# Side-chain replacements in a minibinder for an FBD domain-containing protein

A phenylalanine on a short helix marks the binding site on this FBD domain-containing protein from Brassicaceae. Nearby lies a target strand, which the first strand of a 64-residue minibinder pairs with through backbone hydrogen bonds. All structures and outcomes here are computed, with no affinity measurements behind them.

Target sequence: MSNIKSLHLSPDSLEVFYFCCDSLPVLNKLLNLSIESDEEKGWQVMPRLLNNSPNLQTLVIKGLVHRVTDKCGDACACICEKERETLCCLSKCRVKVLEISGYGGSRGELKQMRHFLGKLECLEAVRVCVEEDSNYLRANLMTLPRVSSKCDIRFI

Starting binder: MTEFELKLYTEGRRAIAVIRPIDEDVDEEAIREFIEEVNRILRKLKLDAEIIFEYGDKTLRIRV

Each variant is built on, and compared with, the baseline: the best design up to that point.

## I41V, K44R and L45R

The binder's helical Ile41 grazes target Phe17, and its loop residue Lys44 grazes target Cys20 and Ser23. Leu45, also in the loop, covers target Val16, Phe17, Cys20 and Cys21. In simulations, this variant is predicted to bind far less favorably than the baseline.

Val41 meets target Met1 and Cys20, Arg44 brushes Cys20, and Arg45 lies against Phe19 and Cys20. Less hydrophobic cover over Phe17 may contribute, though no single replacement is isolated.

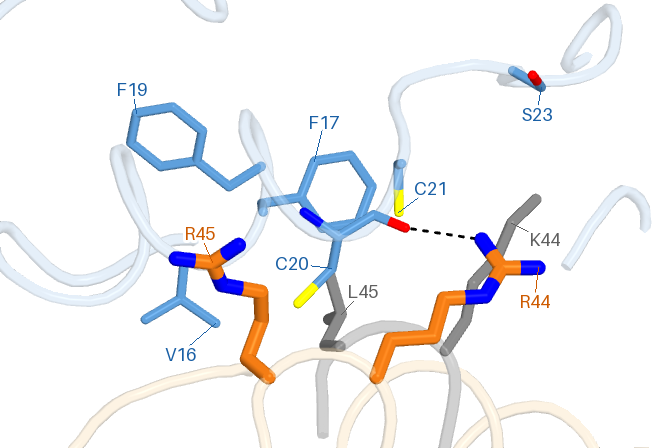
L45R and K44R near target Val16, Phe17 and Cys20, with old side chains gray, new ones orange and target residues blue. The close-ups each come from a single predicted structure, whose polar contacts are dashed; only those that persist from model to model count as bonds in the text.

## F34M, E37R and L45I

On the binder helix, Phe34 rests on target Asn3 and Ile4, and Glu37 hydrogen-bonds to target Ser2. Leu45 covers the patch around target Phe17. Once these replacements are made, the modelled interaction weakens.

Met34 keeps only target Ile4, Arg37 skims Met1, and Ile45 keeps only Val16 and Cys20. Binder Glu3 also loses its salt bridge to target Lys5. The cost may be shared among these losses.

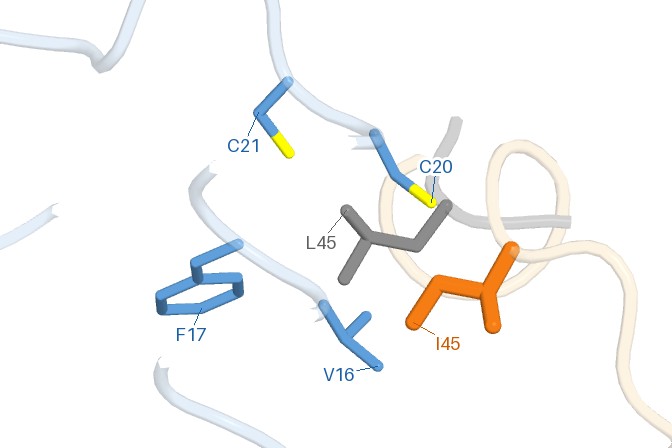
L45I beside target Val16, Phe17, Cys20 and Cys21.

## L6K

Binder Leu6, in the paired strand, sits against target Ile4 and Leu7 while its backbone bonds to Ser6 and His8. With L6K, predicted binding drops sharply.

No reliable binding arrangement emerges. Burying a charge among hydrophobic side chains is costly, which probably disrupts the pairing.

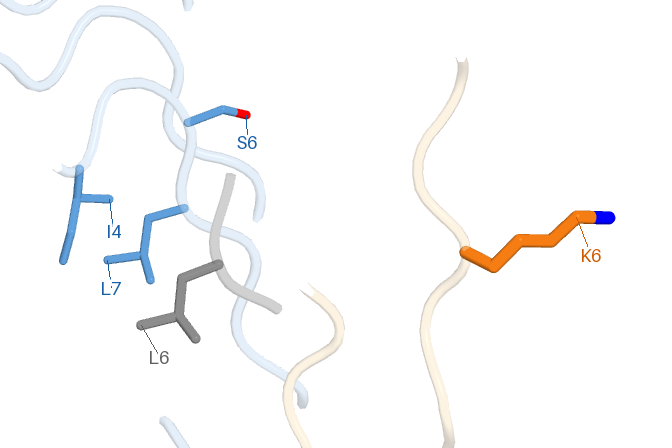
L6K laid onto the baseline pose, near target Ile4, Ser6 and Leu7.

## E37Q

Binder Glu37 touches and hydrogen-bonds to target Ser2. The E37Q variant's estimated affinity is close to the baseline's, and it is not kept.

Gln37 bonds to the backbone of target Met1 instead. One polar contact apparently substitutes for another, with no need for the charge.

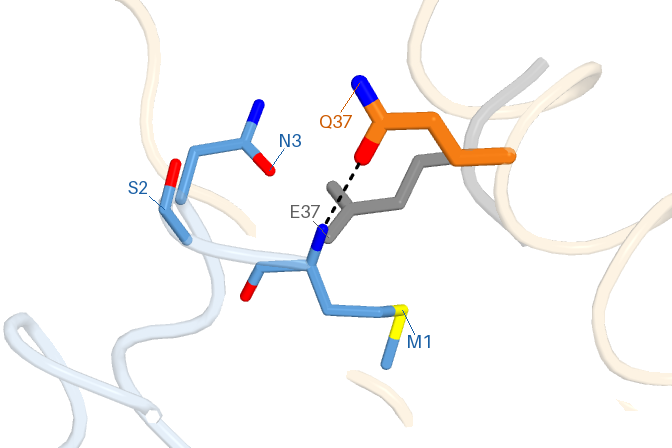
E37Q beside target Met1, Ser2 and Asn3.

## L47I

Leu47, in a binder loop, leans on target Val16. Following L47I, the complex is predicted to be less stable.

Ile47 makes no lasting target contact, and the binder strand loses hydrogen bonds to target Ser6 and Ser10. Branching nearer the backbone probably suits this position poorly, despite similar hydrophobicity.

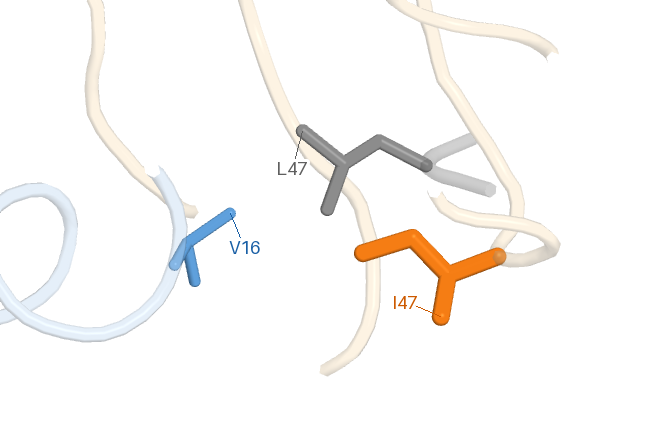
L47I beside target Val16.

## T10H

Thr10, on the binder strand, hydrogen-bonds to target Ser10 and Ser13 and touches Ser13 and Val16. Carrying T10H, the binder underperforms the baseline in predicted binding.

His10 touches target Asp12, Ser13 and Val16 and bonds to Ser13, but the backbone bond to Ser10 disappears. The ring may be too bulky this close to the target helix.

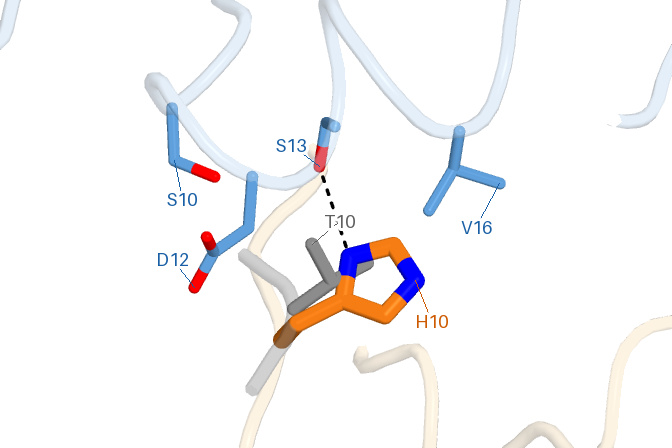
T10H among target Ser10, Asp12, Ser13 and Val16.

## E5Q

Glu5 of the binder strand lies against target Ser6. The E5Q variant is predicted to bind less favorably than the baseline.

Gln5 keeps that contact, while neighboring binder Phe4 loses its backbone bond to target Ser6. The contacts do not reveal why so conservative a replacement has this effect.

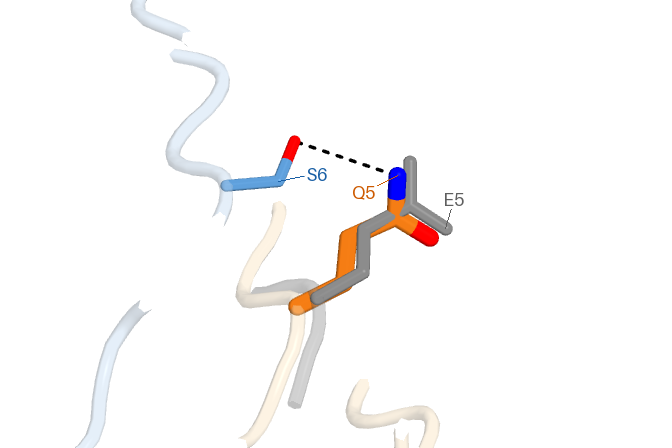
E5Q beside target Ser6.

## K46G

Binder Lys46 sits in the loop after the helix, without persistent target contact. Once K46G is made, the predicted interaction strengthens, and this variant becomes the baseline.

Gly46 also stays clear of the target. Binder Leu6 and Glu37 gain contact with target Met1, while binder Leu45 leaves target Val16. Glycine may ease the loop's turn, but the contacts offer no direct explanation.

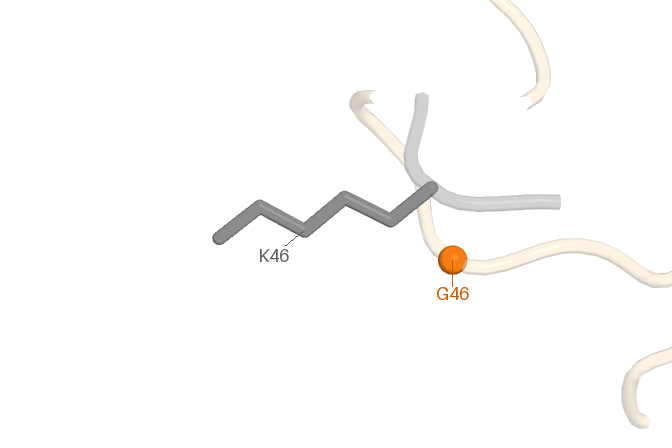
K46G, with no target residue close enough to draw.

## T10A, I22M and L45P

In this baseline, binder Thr10 hydrogen-bonds to target Ser10, Asp12 and Ser13. The binder's loop residues Ile22 and Leu45 touch target Lys5 and Cys20, respectively. With all three replaced, computed binding goes up, and the set is carried forward.

Ala10 keeps the backbone bond to target Ser10 and fits against Asp12, Ser13 and Val16. Met22 touches target Lys5 and Ser6, while Pro45 only brushes Phe19. Binder Lys44 gains target Phe19 and Cys20, and binder Leu47 regains target Val16. The loop may be better seated, but credit belongs to the set.

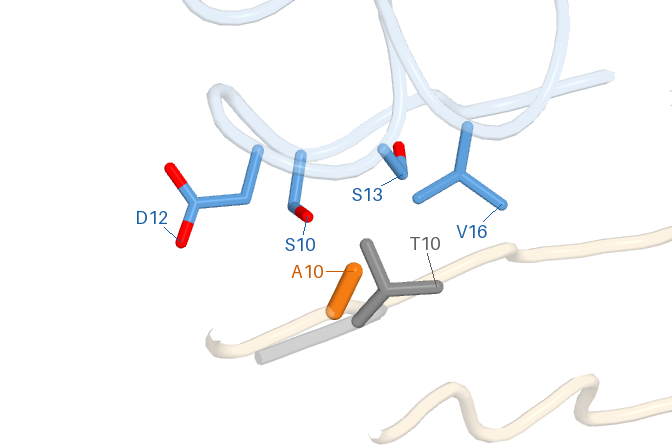
T10A among target Ser10, Asp12, Ser13 and Val16.

## A10I

Binder Ala10 nestles against target Asp12, Ser13 and Val16. The A10I variant's affinity is estimated to be lower than the baseline's.

Ile10 keeps the same partners, but binder Lys44 and Leu47 lose target Phe19 and Val16, respectively. The added bulk plausibly nudges the binder loop off the target helix.

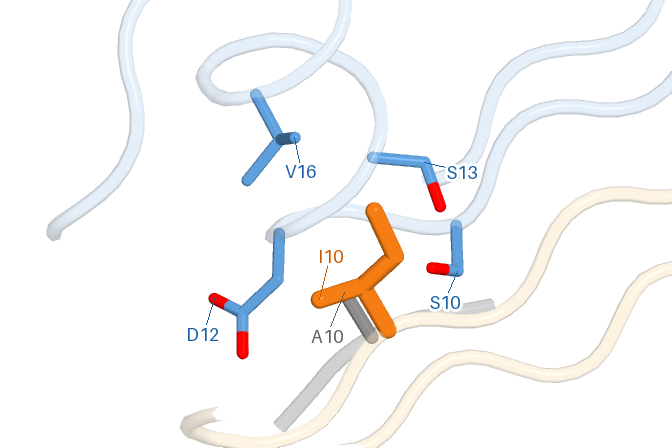
A10I among target Ser10, Asp12, Ser13 and Val16.

## K7Q

Lys7 of the binder strand rests on target His8. Following K7Q, the modelled complex is about equally stable, so the baseline stands.

Gln7 makes the same contact, suggesting that a positive charge is unnecessary here.

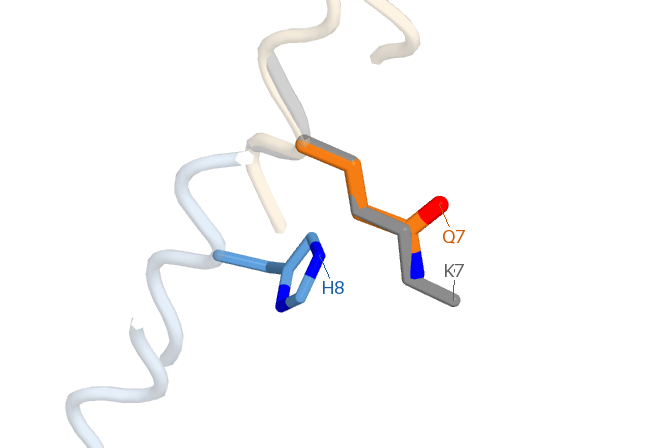
K7Q beside target His8.

## M1G

The binder's own Met1 only grazes target Lys29. With M1G, the binder roughly matches the baseline in predicted binding, and methionine stays.

Gly1 has no stable contact, and binder Glu37 loses its bond to target Met1. Neither interaction seems to contribute much.

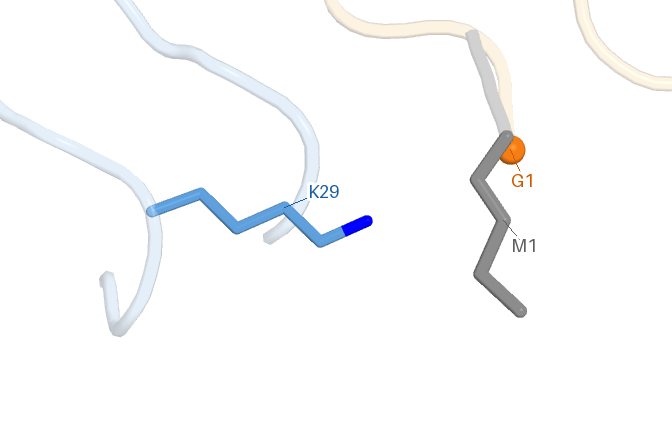
M1G near target Lys29.

## E37I

Binder Glu37 now hydrogen-bonds to the backbone of target Met1. In simulations, the E37I variant is predicted to bind about as favorably as the baseline and is not adopted.

Ile37 rests against target Met1 instead, so nonpolar contact appears to serve as well as the hydrogen bond.

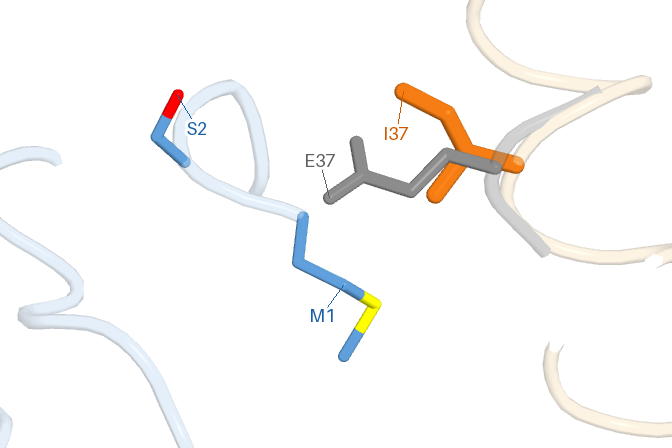
E37I beside target Met1 and Ser2.

## E37Y

Tyrosine takes the place of the same glutamate, again removing the carboxylate that bonds to target Met1. Once E37Y is made, the predicted interaction is essentially preserved, and the baseline stays.

Tyr37 spreads over target Ser2, Ile4 and Pro25, while binder Ile41 loses target Met1. These changes may offset each other.

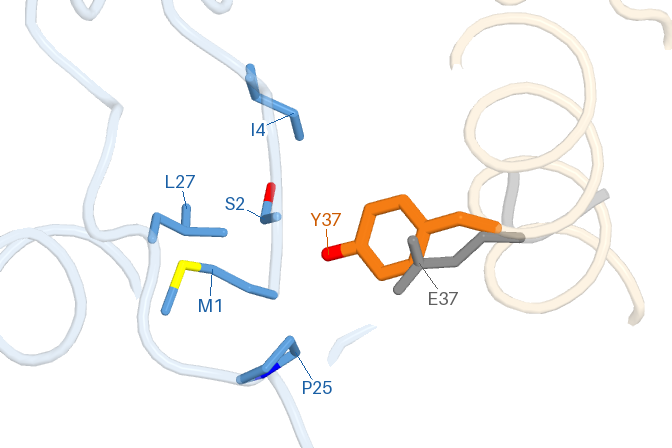
E37Y near target Met1, Ser2, Ile4 and Pro25.

## K7E, Y9P and F34L

Binder Lys7 and Tyr9 both touch target His8, Tyr9 also reaches Ser10, and binder Phe34 rests on target Ile4. If all three are replaced, predicted binding falls steeply.

The binder docks differently: Glu7 forms a salt bridge with target Arg67, Pro9 makes no sustained contact, and Leu34 still touches target Ile4. Proline lacks an amide hydrogen and distorts strands, making it a plausible but unisolated cause.

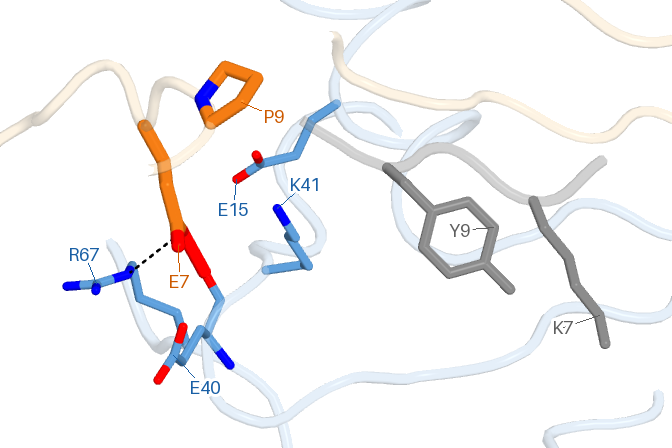
K7E and Y9P, with the old binder laid onto the new pose, near target Glu15, Glu40, Lys41 and Arg67.

## I41F

Ile41 on the binder helix touches target Met1 and Cys20. The I41F variant's estimated affinity is higher than the baseline's, so it becomes the baseline.

Phe41 keeps both partners and adds target Phe17, Cys21 and Leu24. The ring likely fills a hydrophobic hollow that isoleucine only partly occupies.

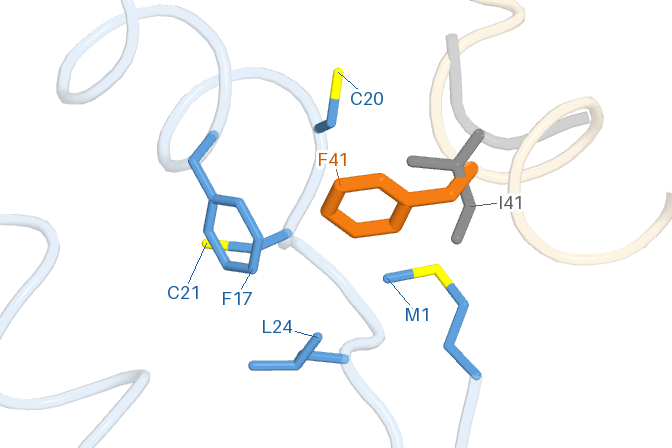
I41F among target Met1, Phe17, Cys20, Cys21 and Leu24.

## A10R

Binder Ala10 contacts target Asp12 and Ser13, with a backbone bond to Ser10. Following A10R, the computed complex is less stable.

Arg10 touches target Asp12 and Val16 but forms no salt bridge and loses the Ser10 bond. Binder Phe41 also loses target Cys21. As with histidine and isoleucine, size is the likely problem.

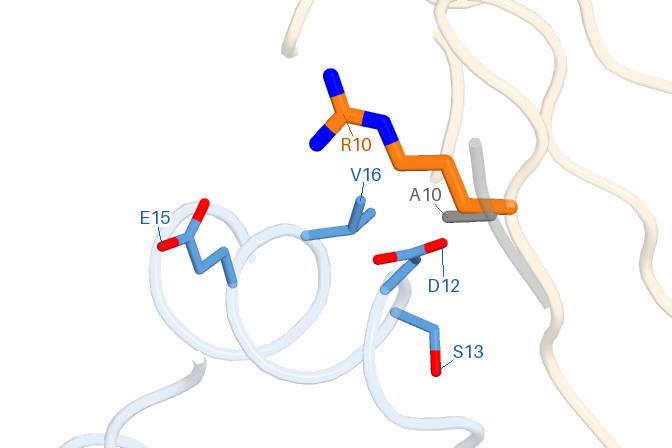
A10R near target Asp12, Ser13, Glu15 and Val16.

## L8R, A10Y and F34M

Binder Leu8 lies against target Leu9, Ser13 and Phe17, its backbone bonding to His8, Ser10 and Ser13. Binder Ala10 adjoins target Asp12 and Ser13, and binder Phe34 covers target Met1, Asn3 and Ile4. This variant greatly underperforms the baseline in predicted binding.

The model finds no dependable pose. A buried charge at position 8 and crowding at 10 are both plausible causes, but the three effects cannot be separated.

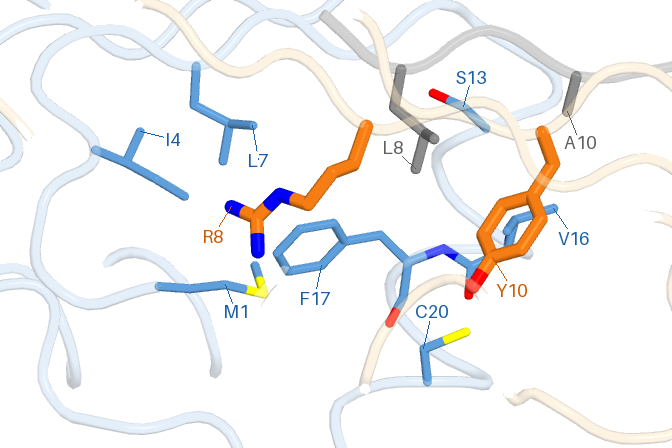
L8R and A10Y laid onto the baseline pose, near target Leu7, Ser13, Val16 and Phe17.

## E5R

Binder Glu5 still touches target Ser6. In simulations, the E5R variant is predicted to bind about as favorably as the baseline, and glutamate is retained.

Arg5 keeps the contact. Since charge reversal is tolerated, lost negative charge is an unconvincing explanation for E5Q, although that variant had a different baseline.

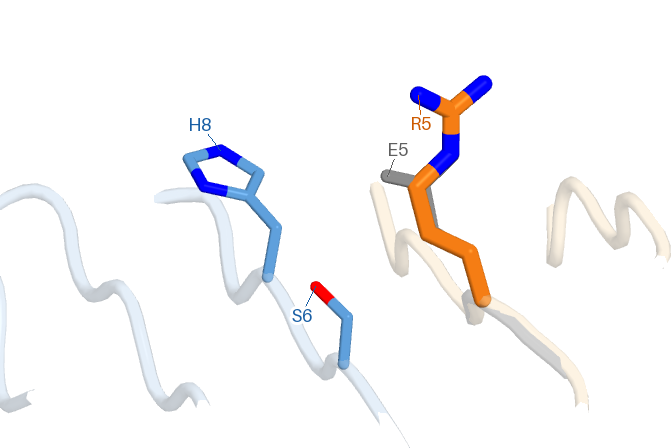
E5R beside target Ser6 and His8.

## The resulting design

The best design is the I41F variant, which also carries T10A, I22M, L45P and K46G. It is predicted to bind far better than the starting binder, with a confidently modelled interface.

Final binder: MTEFELKLYAEGRRAIAVIRPMDEDVDEEAIREFIEEVNRFLRKPGLDAEIIFEYGDKTLRIRV

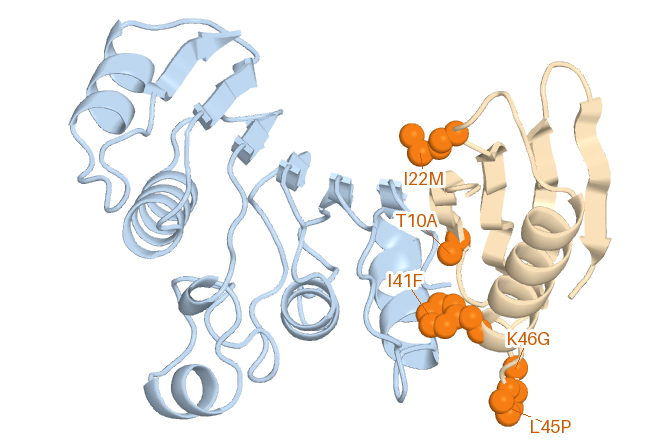
The whole final complex, with the target pale blue, the binder pale orange and side chains that differ from the start as orange spheres.

## What this target wants

The predictions favor an intact binder strand, from Phe4 to position 10, hydrogen-bonded along the target from Asn3 to Ser10. Leucines at binder positions 6 and 8 supply hydrophobic contact with target Ile4, Leu7, Leu9 and Phe17. Position 10 does best with a small side chain.

Beyond the strand, they favor an aromatic ring at binder position 41, reaching the hollow around target Phe17, and leucine at 47 against target Val16. Glycine is favored at 46, while Met22 and Pro45 are supported only together with Ala10. Binder Phe34 covers the target's N-terminal loop but is never replaced alone.

Binder positions 1, 7 and 37 tolerate the single replacements tried, and position 5 gives mixed results. The modelled outcomes argue against lysine at 6, bulk at 10 and isoleucine at 47. Less directly, they caution against arginine at 8 and proline within the paired strand.